The target surface covered by this binder belongs to 5-formyltetrahydrofolate cyclo-ligase from Corynebacterium matruchotii. It is built largely from loops and strands, and mixes aromatic and aliphatic side chains with accessible backbone and several arginines.

The target sequence is: MRAARTALSPEARAERDAAVVAAVTTLVRDRSWSRVAAYAPMAREPGGSLLVPALARLTTELWLPTCRPGRMLRWGRYTGPESVCAGMWGILEPRDAPQESDFLGSLDGVFVPAIAVDDQGFRLGQGAGFYDRALAGCAAPTVAVVYASEIMPVPHEPHDVMLDIIVSDG

The starting design is a helical minibinder of 77 residues: MSREERIDELLDKAIEDPRKLTREDIRELAEEYPEQFEGKEEEFWEAVEEAKRNGRYPESSEIGKLFAELLHALLFR

Backbone model:
């Protein structure tokens, strides 16, 4: 049973997003991560528009995803606003995405979106499973980025991959 | 063609250009991913139709924002 938390005012959501980014910042600094992959959050996703600029300031390499046929993610490096474009639908994507997902294991950490995550790290994904395919066998530490209200029991199979770290606004 | 192959074709079409999705394509995607569509299948179709007529999506409207969120949830997660 999922309560709709979407009734939060824009100000309340901005506060939560700032807190999410602060937690991400603490993690990156505490672990001395310099090369990471992340995502560009939509307005209703944790971190909102604050996440990418913050990670860009904290790291030497920031990689962002774009979708390709076959449920594949490809990865392109973020080097500032000119390295990305709003795609046809306003979704921020790297202009060039030469890396397949198997390179993710070479990074210090991978920030992963989720609708929900449980306290063991099993995530409830969205949609067509692009991240499930990208993260299969990923050797790099994986980080769920969620709002604290989204840490809840998640159904899973015995073989499902667990995300390694959970970061939230609380 | 298997159902999985059909859904793959629809996803590839949405990646290439969501304006190419037909009403039936959207119905099939909504049946496969009901959580993402959550009863807003018709609104998604309306946004696609407007985009076909105008050559672009109405980025600043409520329906355009909803469409971007639905497409993002479907493709990027």
């Amino acid at each position: 049973m999922r309560a709709a938390r979407t009734a939060l005012s824009p100000e309340a959501r901005a506060e939560r997003d700032a807190a999410v980014v602060a937690a991400v910042t603490t993690l990156v600094r505490d672990r001395s991560w310099s090369r990471v992959a992340a995502y560009a959050p939509m307005a209703r996703e944790p971190g909102g528009s604050l996440l990418v600029p913050a990670l860009a300031r904290l790291t030497t390499e920031l990689w962002l995803p774009t979708c390709r046929p076959g449920r594949m993610l490809r990865w392109g490096r973020y080097t500032g606003p000119e390295s990305v474009c709003a795609g046809m639908w306003g979704i921020l994507e790297p202009r060039d995405a030469p890396q397949e997902s198997d390179f993710l294991g070479s990074l210090d950490g991978v920030f992963v979106p989720a609708i929900a995550v449980d306290d063991q790290g099993f995530r409830l994904g969205q949609g067509a499973g692009f991240y499930d395919r990208a993260l299969a066998g990923c050797a790099a530490p994986t980080v769920a980025v969620v709002y604290a209200s989204e840490i809840m029991p998640v159904p899973h199979e015995p073989h499902d991959v667990m995300l390694d770290i959970i970061v939230s606004d609380g | 063609m298997s159902r999985e192959e059909r859904i793959d074709e629809l996803l590839d079409k949405a990646i290439e250009d969501p304006r190419k999705l037909t009403r039936e394509d959207i119905r099939e995607l909504a049946e496969e991913y009901p959580e993402q569509f959550e009863g807003k299948e018709e609104e998604f179709w309306e946004a696609v139709e407007e985009a076909k007529r105008n050559g672009r999506y109405p980025e600043s409207s409520e329906i355009g924002k909803l469409f971007a969120e639905l497409l993002h949830a479907l493709l990027f997660r």

Structures and binding effects alike are model predictions, and experiments might show something different. Each mutant is made from, and compared with, the working design, meaning the best one so far. Target residues are identified as such, and all others belong to the binder.

For D17E+L74A+L75M, the predicted binding verdict is unfavorable. In the starting design, Leu74 in helix 4 makes a backbone-to-backbone hydrogen bond with target Ala128, while Asp17 and Leu75 only graze the surface. The mutant cannot be placed reliably, so its contacts offer no explanation.

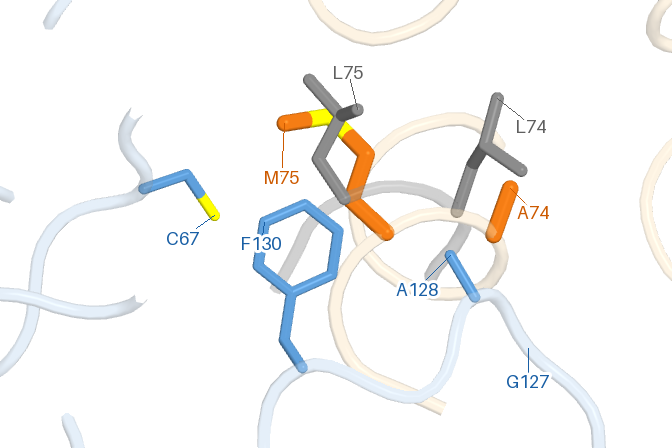
L75M and L74A near target Cys67, Ala128 and Phe130, with old side chains in gray, new ones in orange and target residues in blue. These views use one predicted model apiece and draw its polar contacts as dashes; the text goes by what most predictions agree on, which may be fewer bonds.

A68Q+F76Y, in helix 4, is expected to raise affinity. Where Ala68 hardly reaches the surface, Gln68 rests on target Met42 and hydrogen-bonds to the backbone of target Trp89 and Gly90. Tyr76 keeps the phenylalanine's packing on target Thr66, Cys67 and Ile91, extends it to target Pro65 and Leu73, and hydrogen-bonds to the target's Cys67 backbone and Glu93. Both side chains plausibly help by pairing polar groups while filling space, though their shares cannot be separated. This mutant becomes the working design.

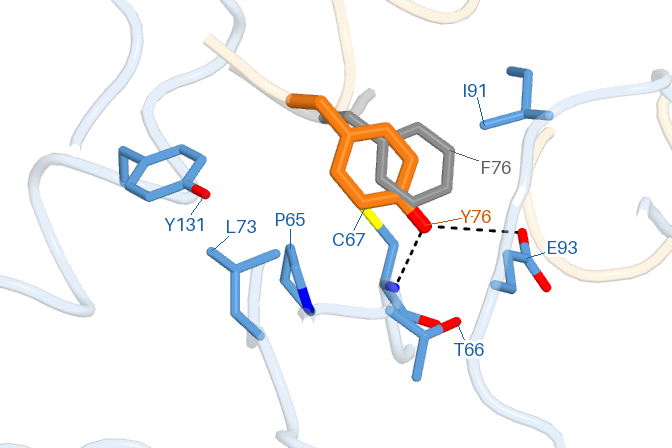
F76Y among target Pro65, Thr66, Cys67, Leu73, Ile91 and Glu93.

Introducing E59D+F67I+L71F is predicted to leave binding about the same. Ile67 gives up the contact of Phe67 with target Trp89, while position 71 stays on that ring and trades target Ile91 for target Met88. Tyr76 loses its bond to target Glu93, and loop position 59 has no lasting contact either way. The losses may be minor or offset, and the mutations are not kept.

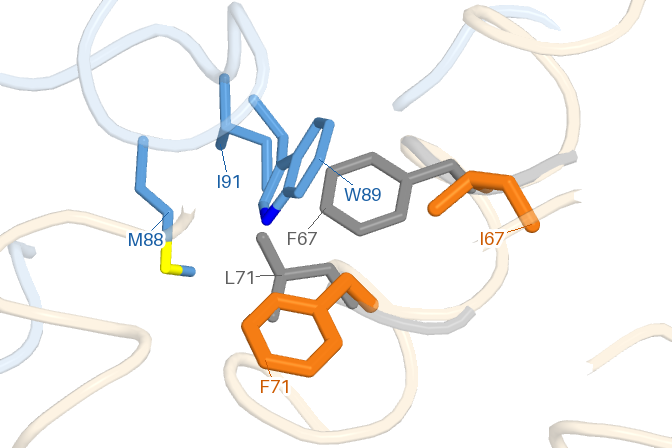
L71F and F67I beside target Met88, Trp89 and Ile91.

With I7S+Y33L swapped in, the design ends up a much weaker predicted binder, with no reliable placement. Tyr33, in a loop, hydrogen-bonds to target Arg71 and lies against target Ala128, and a leucine side chain cannot supply that bond. Ile7 in helix 1 only brushes target Arg71, but serine might destabilize the helix, so either mutation could be responsible.

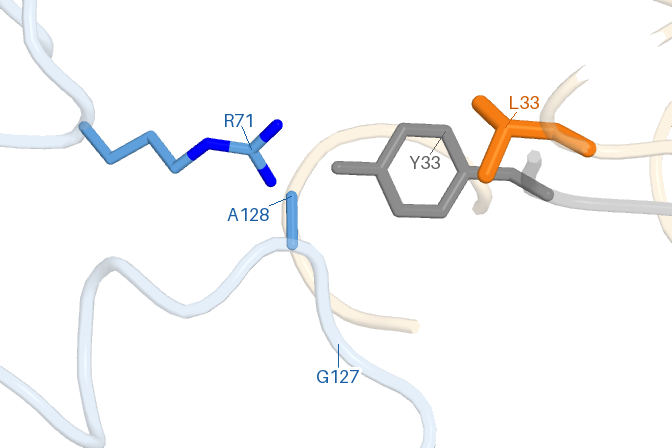
Y33L near target Arg71, Gly127 and Ala128.

What D8E+P18Y produces is weaker computed binding. Glu8 in helix 1 preserves the salt bridge to target Arg71, and Tyr18, in the following loop, adds target Met88 to the proline's contact with target Trp89. Elsewhere, however, Tyr33 loses its hydrogen bond to target Arg71, and target Trp89 loses both its packing with Phe67 and its backbone bond to Gln68. The larger side chains may gain contacts by displacing more useful ones.

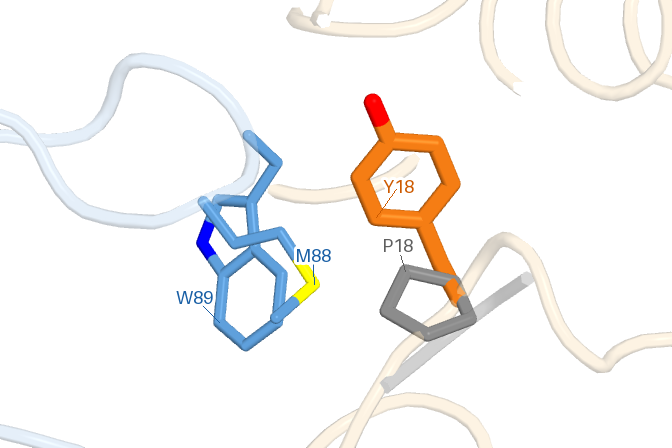
P18Y beside target Met88 and Trp89.

The Y33M+E69L+L75F mutant is modelled to bind far less strongly than the working design. It removes the hydrogen-bonding group that Tyr33 offers target Arg71 and the charge that pairs Glu69, in helix 4, with target Arg44. It also enlarges Leu75, which sits against target Cys67 and Phe130. Depriving both arginines of these partners is a plausible cause, but no dependable structure confirms it.

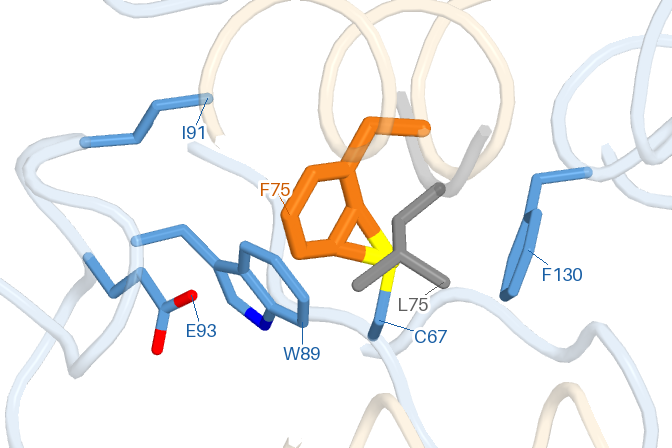
L75F with target Cys67, Trp89, Ile91 and Phe130.

For P18T+R19P, the computed verdict is unfavorable. Thr18 replaces the proline's packing on target Trp89 with a hydrogen bond, and Pro19 lacks the arginine's contact with target Met88. Tyr76 also loses its packing on target Thr66 and Leu73 and its bond to the target's Cys67 backbone, suggesting that altering this loop shifts how helix 4 sits.

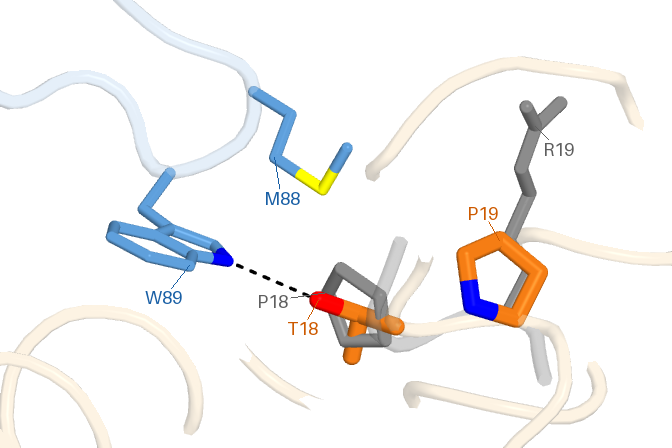
P18T and R19P near target Met88 and Trp89.

D12N+N54L+A73G is expected to raise affinity for the target. Asn12 in helix 1 does what aspartate does, lying against target Pro69 and hydrogen-bonding to the backbone of target Gly70. Position 54 in helix 3 has no persistent contact before or after, and position 73 in helix 4 still only skims target Gln126 and Gly127. The contacts do not explain the gain. All three mutations pass into the working design.

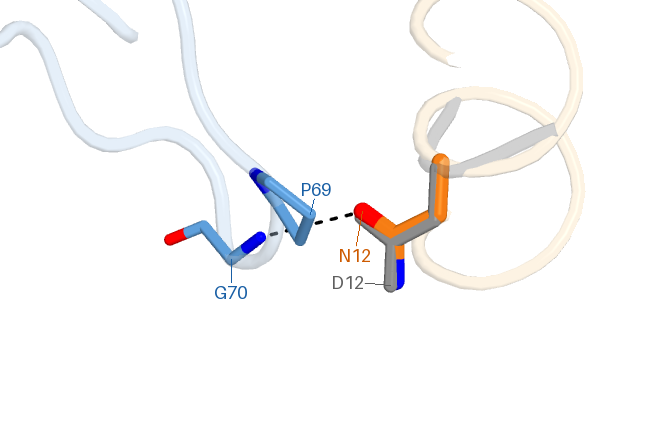
D12N beside target Pro69 and Gly70.

Introducing E38L+L71F is predicted to lower binding. Leucine at loop position 38 cannot keep the glutamate's salt bridge to target Arg2. Phe71 merely grazes target Met88, whereas Leu71 packs against target Met88 and Trp89. Since L71F also appears in an earlier neutral mutant, the lost charge pair is the likelier cause, although the backgrounds differ.

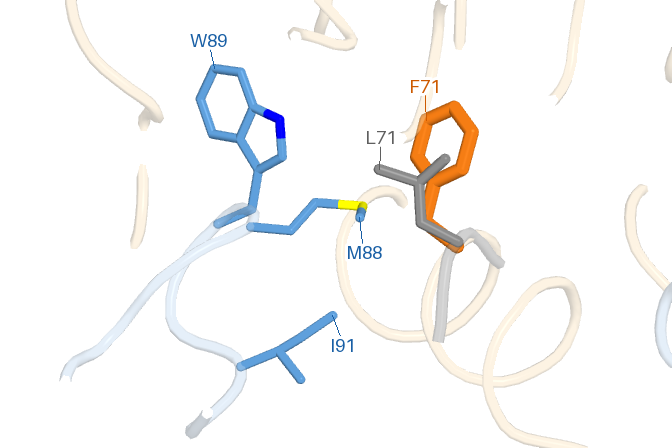
L71F near target Met88, Trp89 and Ile91.

With Q68G+L74A in place, the design ends up a far weaker binder in the prediction. Gly68 has none of the glutamine's hydrogen bonds to target Trp89 and Gly90, and scarcely reaches target Met42. Tyr76 again loses its hold on the target's Thr66, Leu73 and Cys67 backbone. Ala74 retains the backbone bond to target Ala128, which points toward position 68, where glycine may also loosen the helix. A cost from the smaller side chain at 74 remains possible.

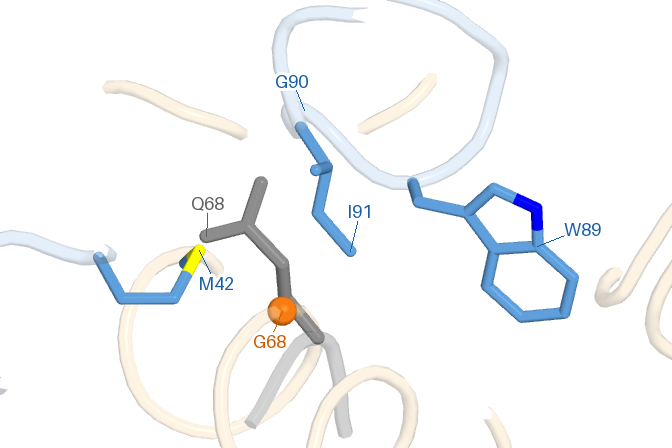
Q68G with target Met42, Trp89, Gly90 and Ile91.

What Q68F+L75F produces is weaker predicted binding. Phe68 lies against target Trp89 and Gly90 but cannot hydrogen-bond to their backbone as glutamine does. Phe75 keeps the leucine's partners and also reaches target Trp89, which loses its contacts with Ala51 and Phe67. Aromatic bulk here seems a poor substitute for a well-placed amide.

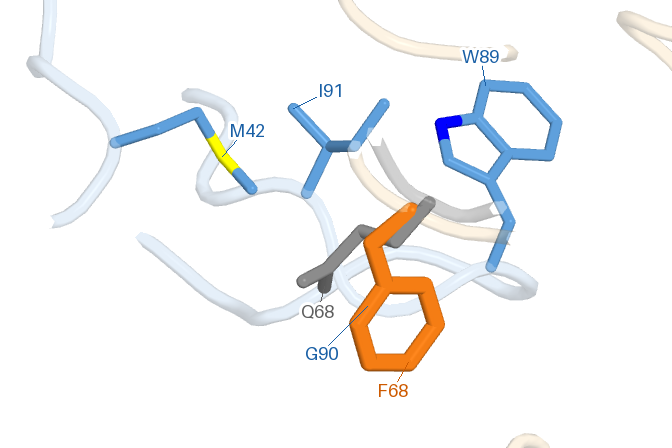
Q68F with target Met42, Trp89, Gly90 and Ile91.

The H72R+L74I mutant is computed to bind about as strongly as the working design. His72 in helix 4 rests on target Met42 and Ile91. Arg72 keeps the former contact, and adds a salt bridge to target Glu45 and a hydrogen bond to the backbone of target Ala40. Ile74 preserves the backbone bond to target Ala128. Perhaps offsetting the gains, Tyr33 loses its bond to target Arg71 and Leu75 its packing on target Cys67. Neither mutation is retained.

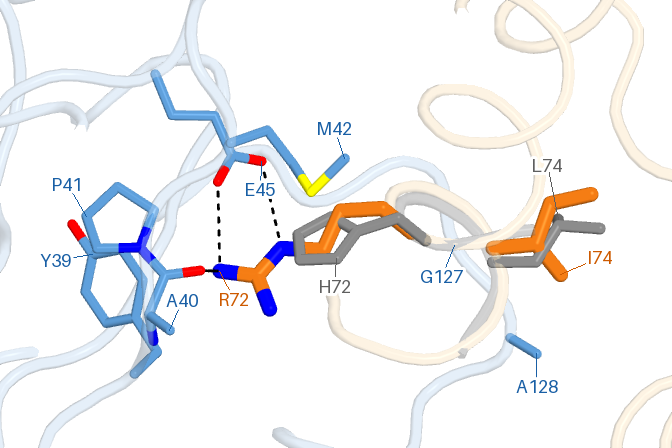
H72R and L74I near target Ala40, Met42, Glu45 and Ala128.

For D8W+R19E, the predicted verdict is strongly unfavorable, and no trustworthy binding arrangement emerges. Tryptophan puts a large neutral ring where Asp8 forms a salt bridge with target Arg71. Arg19 only brushes target Trp89 in the working design, so position 8 is the more natural suspect, though the charge reversal at 19 may contribute.

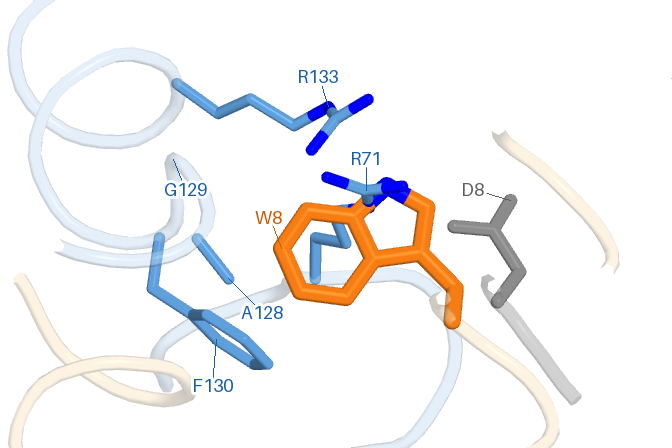
D8W, with the mutant laid onto the working design's pose, near target Arg71, Phe130 and Arg133.

E4D+Y76L is expected to lower affinity. Asp4 in helix 1 keeps the charge of Glu4 but loses its salt bridge to target Arg133, probably for lack of reach. Leu76 packs only against target Cys67, giving up the tyrosine's broad contact with the strands and its hydrogen bonds to target Thr66 and Cys67. Either loss could matter.

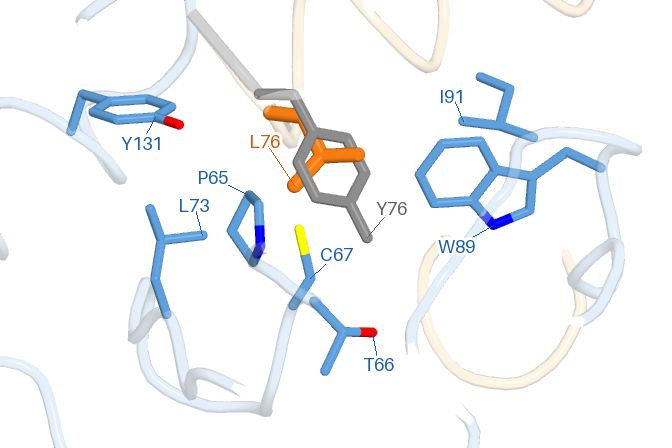
Y76L among target Pro65, Thr66, Cys67, Leu73 and Ile91.

Introducing D8N+L11D+A14S, all in helix 1, is predicted to lower binding sharply. Asn8 lacks the charge that pairs Asp8 with target Arg71, and Asp11 puts a carboxylate where leucine packs against target Arg71 and Ala128. Ala14 has only a glancing contact with target Met88. Burying a charge at 11 may compound the lost salt bridge, but the mutant's placement is too uncertain to tell.

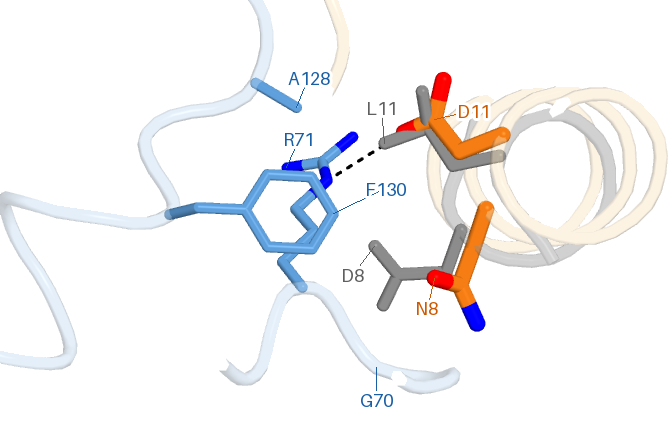
L11D and D8N near target Gly70, Arg71, Ala128 and Phe130.

The best design overall carries D12N+N54L+A68Q+A73G+F76Y. Its interface is confidently modelled, and it is predicted to bind far better than the starting design.

Its sequence is: MSREERIDELLNKAIEDPRKLTREDIRELAEEYPEQFEGKEEEFWEAVEEAKRLGRYPESSEIGKLFQELLHGLLYR

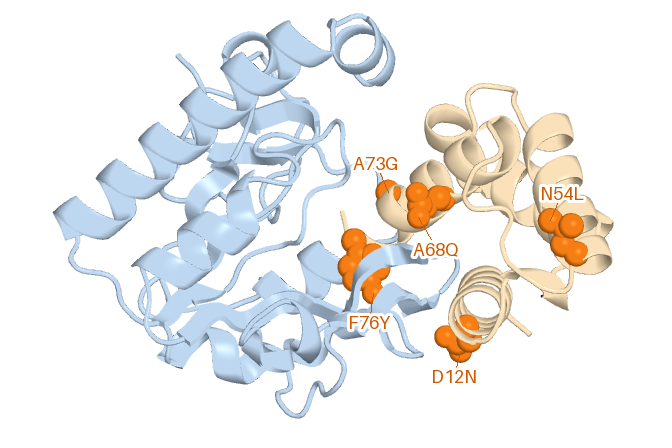
The whole final complex, with the target in pale blue, the binder in pale orange and side chains that differ from the start as orange spheres.

Against this target, the predictions favor an interface carried by helices 1 and 4, although grouped mutations make each position's role an inference. In helix 4 they favor side chains that both pack and hydrogen-bond to backbone: glutamine at 68 for target Trp89 and Gly90, and tyrosine at 76 for the strands around target Cys67. Target Arg71 appears best served by an acid at 8, a nonpolar side chain at 11 and tyrosine at 33. Glutamates at 4, 38 and 69 pair with target Arg133, Arg2 and Arg44, respectively. Pro18, Tyr57 and Leu71 provide nonpolar surface for target Met88 and Trp89, as Ile15 and Leu75 do for target Cys67 and Phe130.

The predictions disfavor mutants that strip the target's arginines of their partners, put charge at 11, remodel the loop at 18 and 19, or give up side-chain hydrogen bonding at 68 or 76. Larger side chains around target Trp89 bring no predicted gain in the combinations tried, where new contacts come with the loss of existing ones.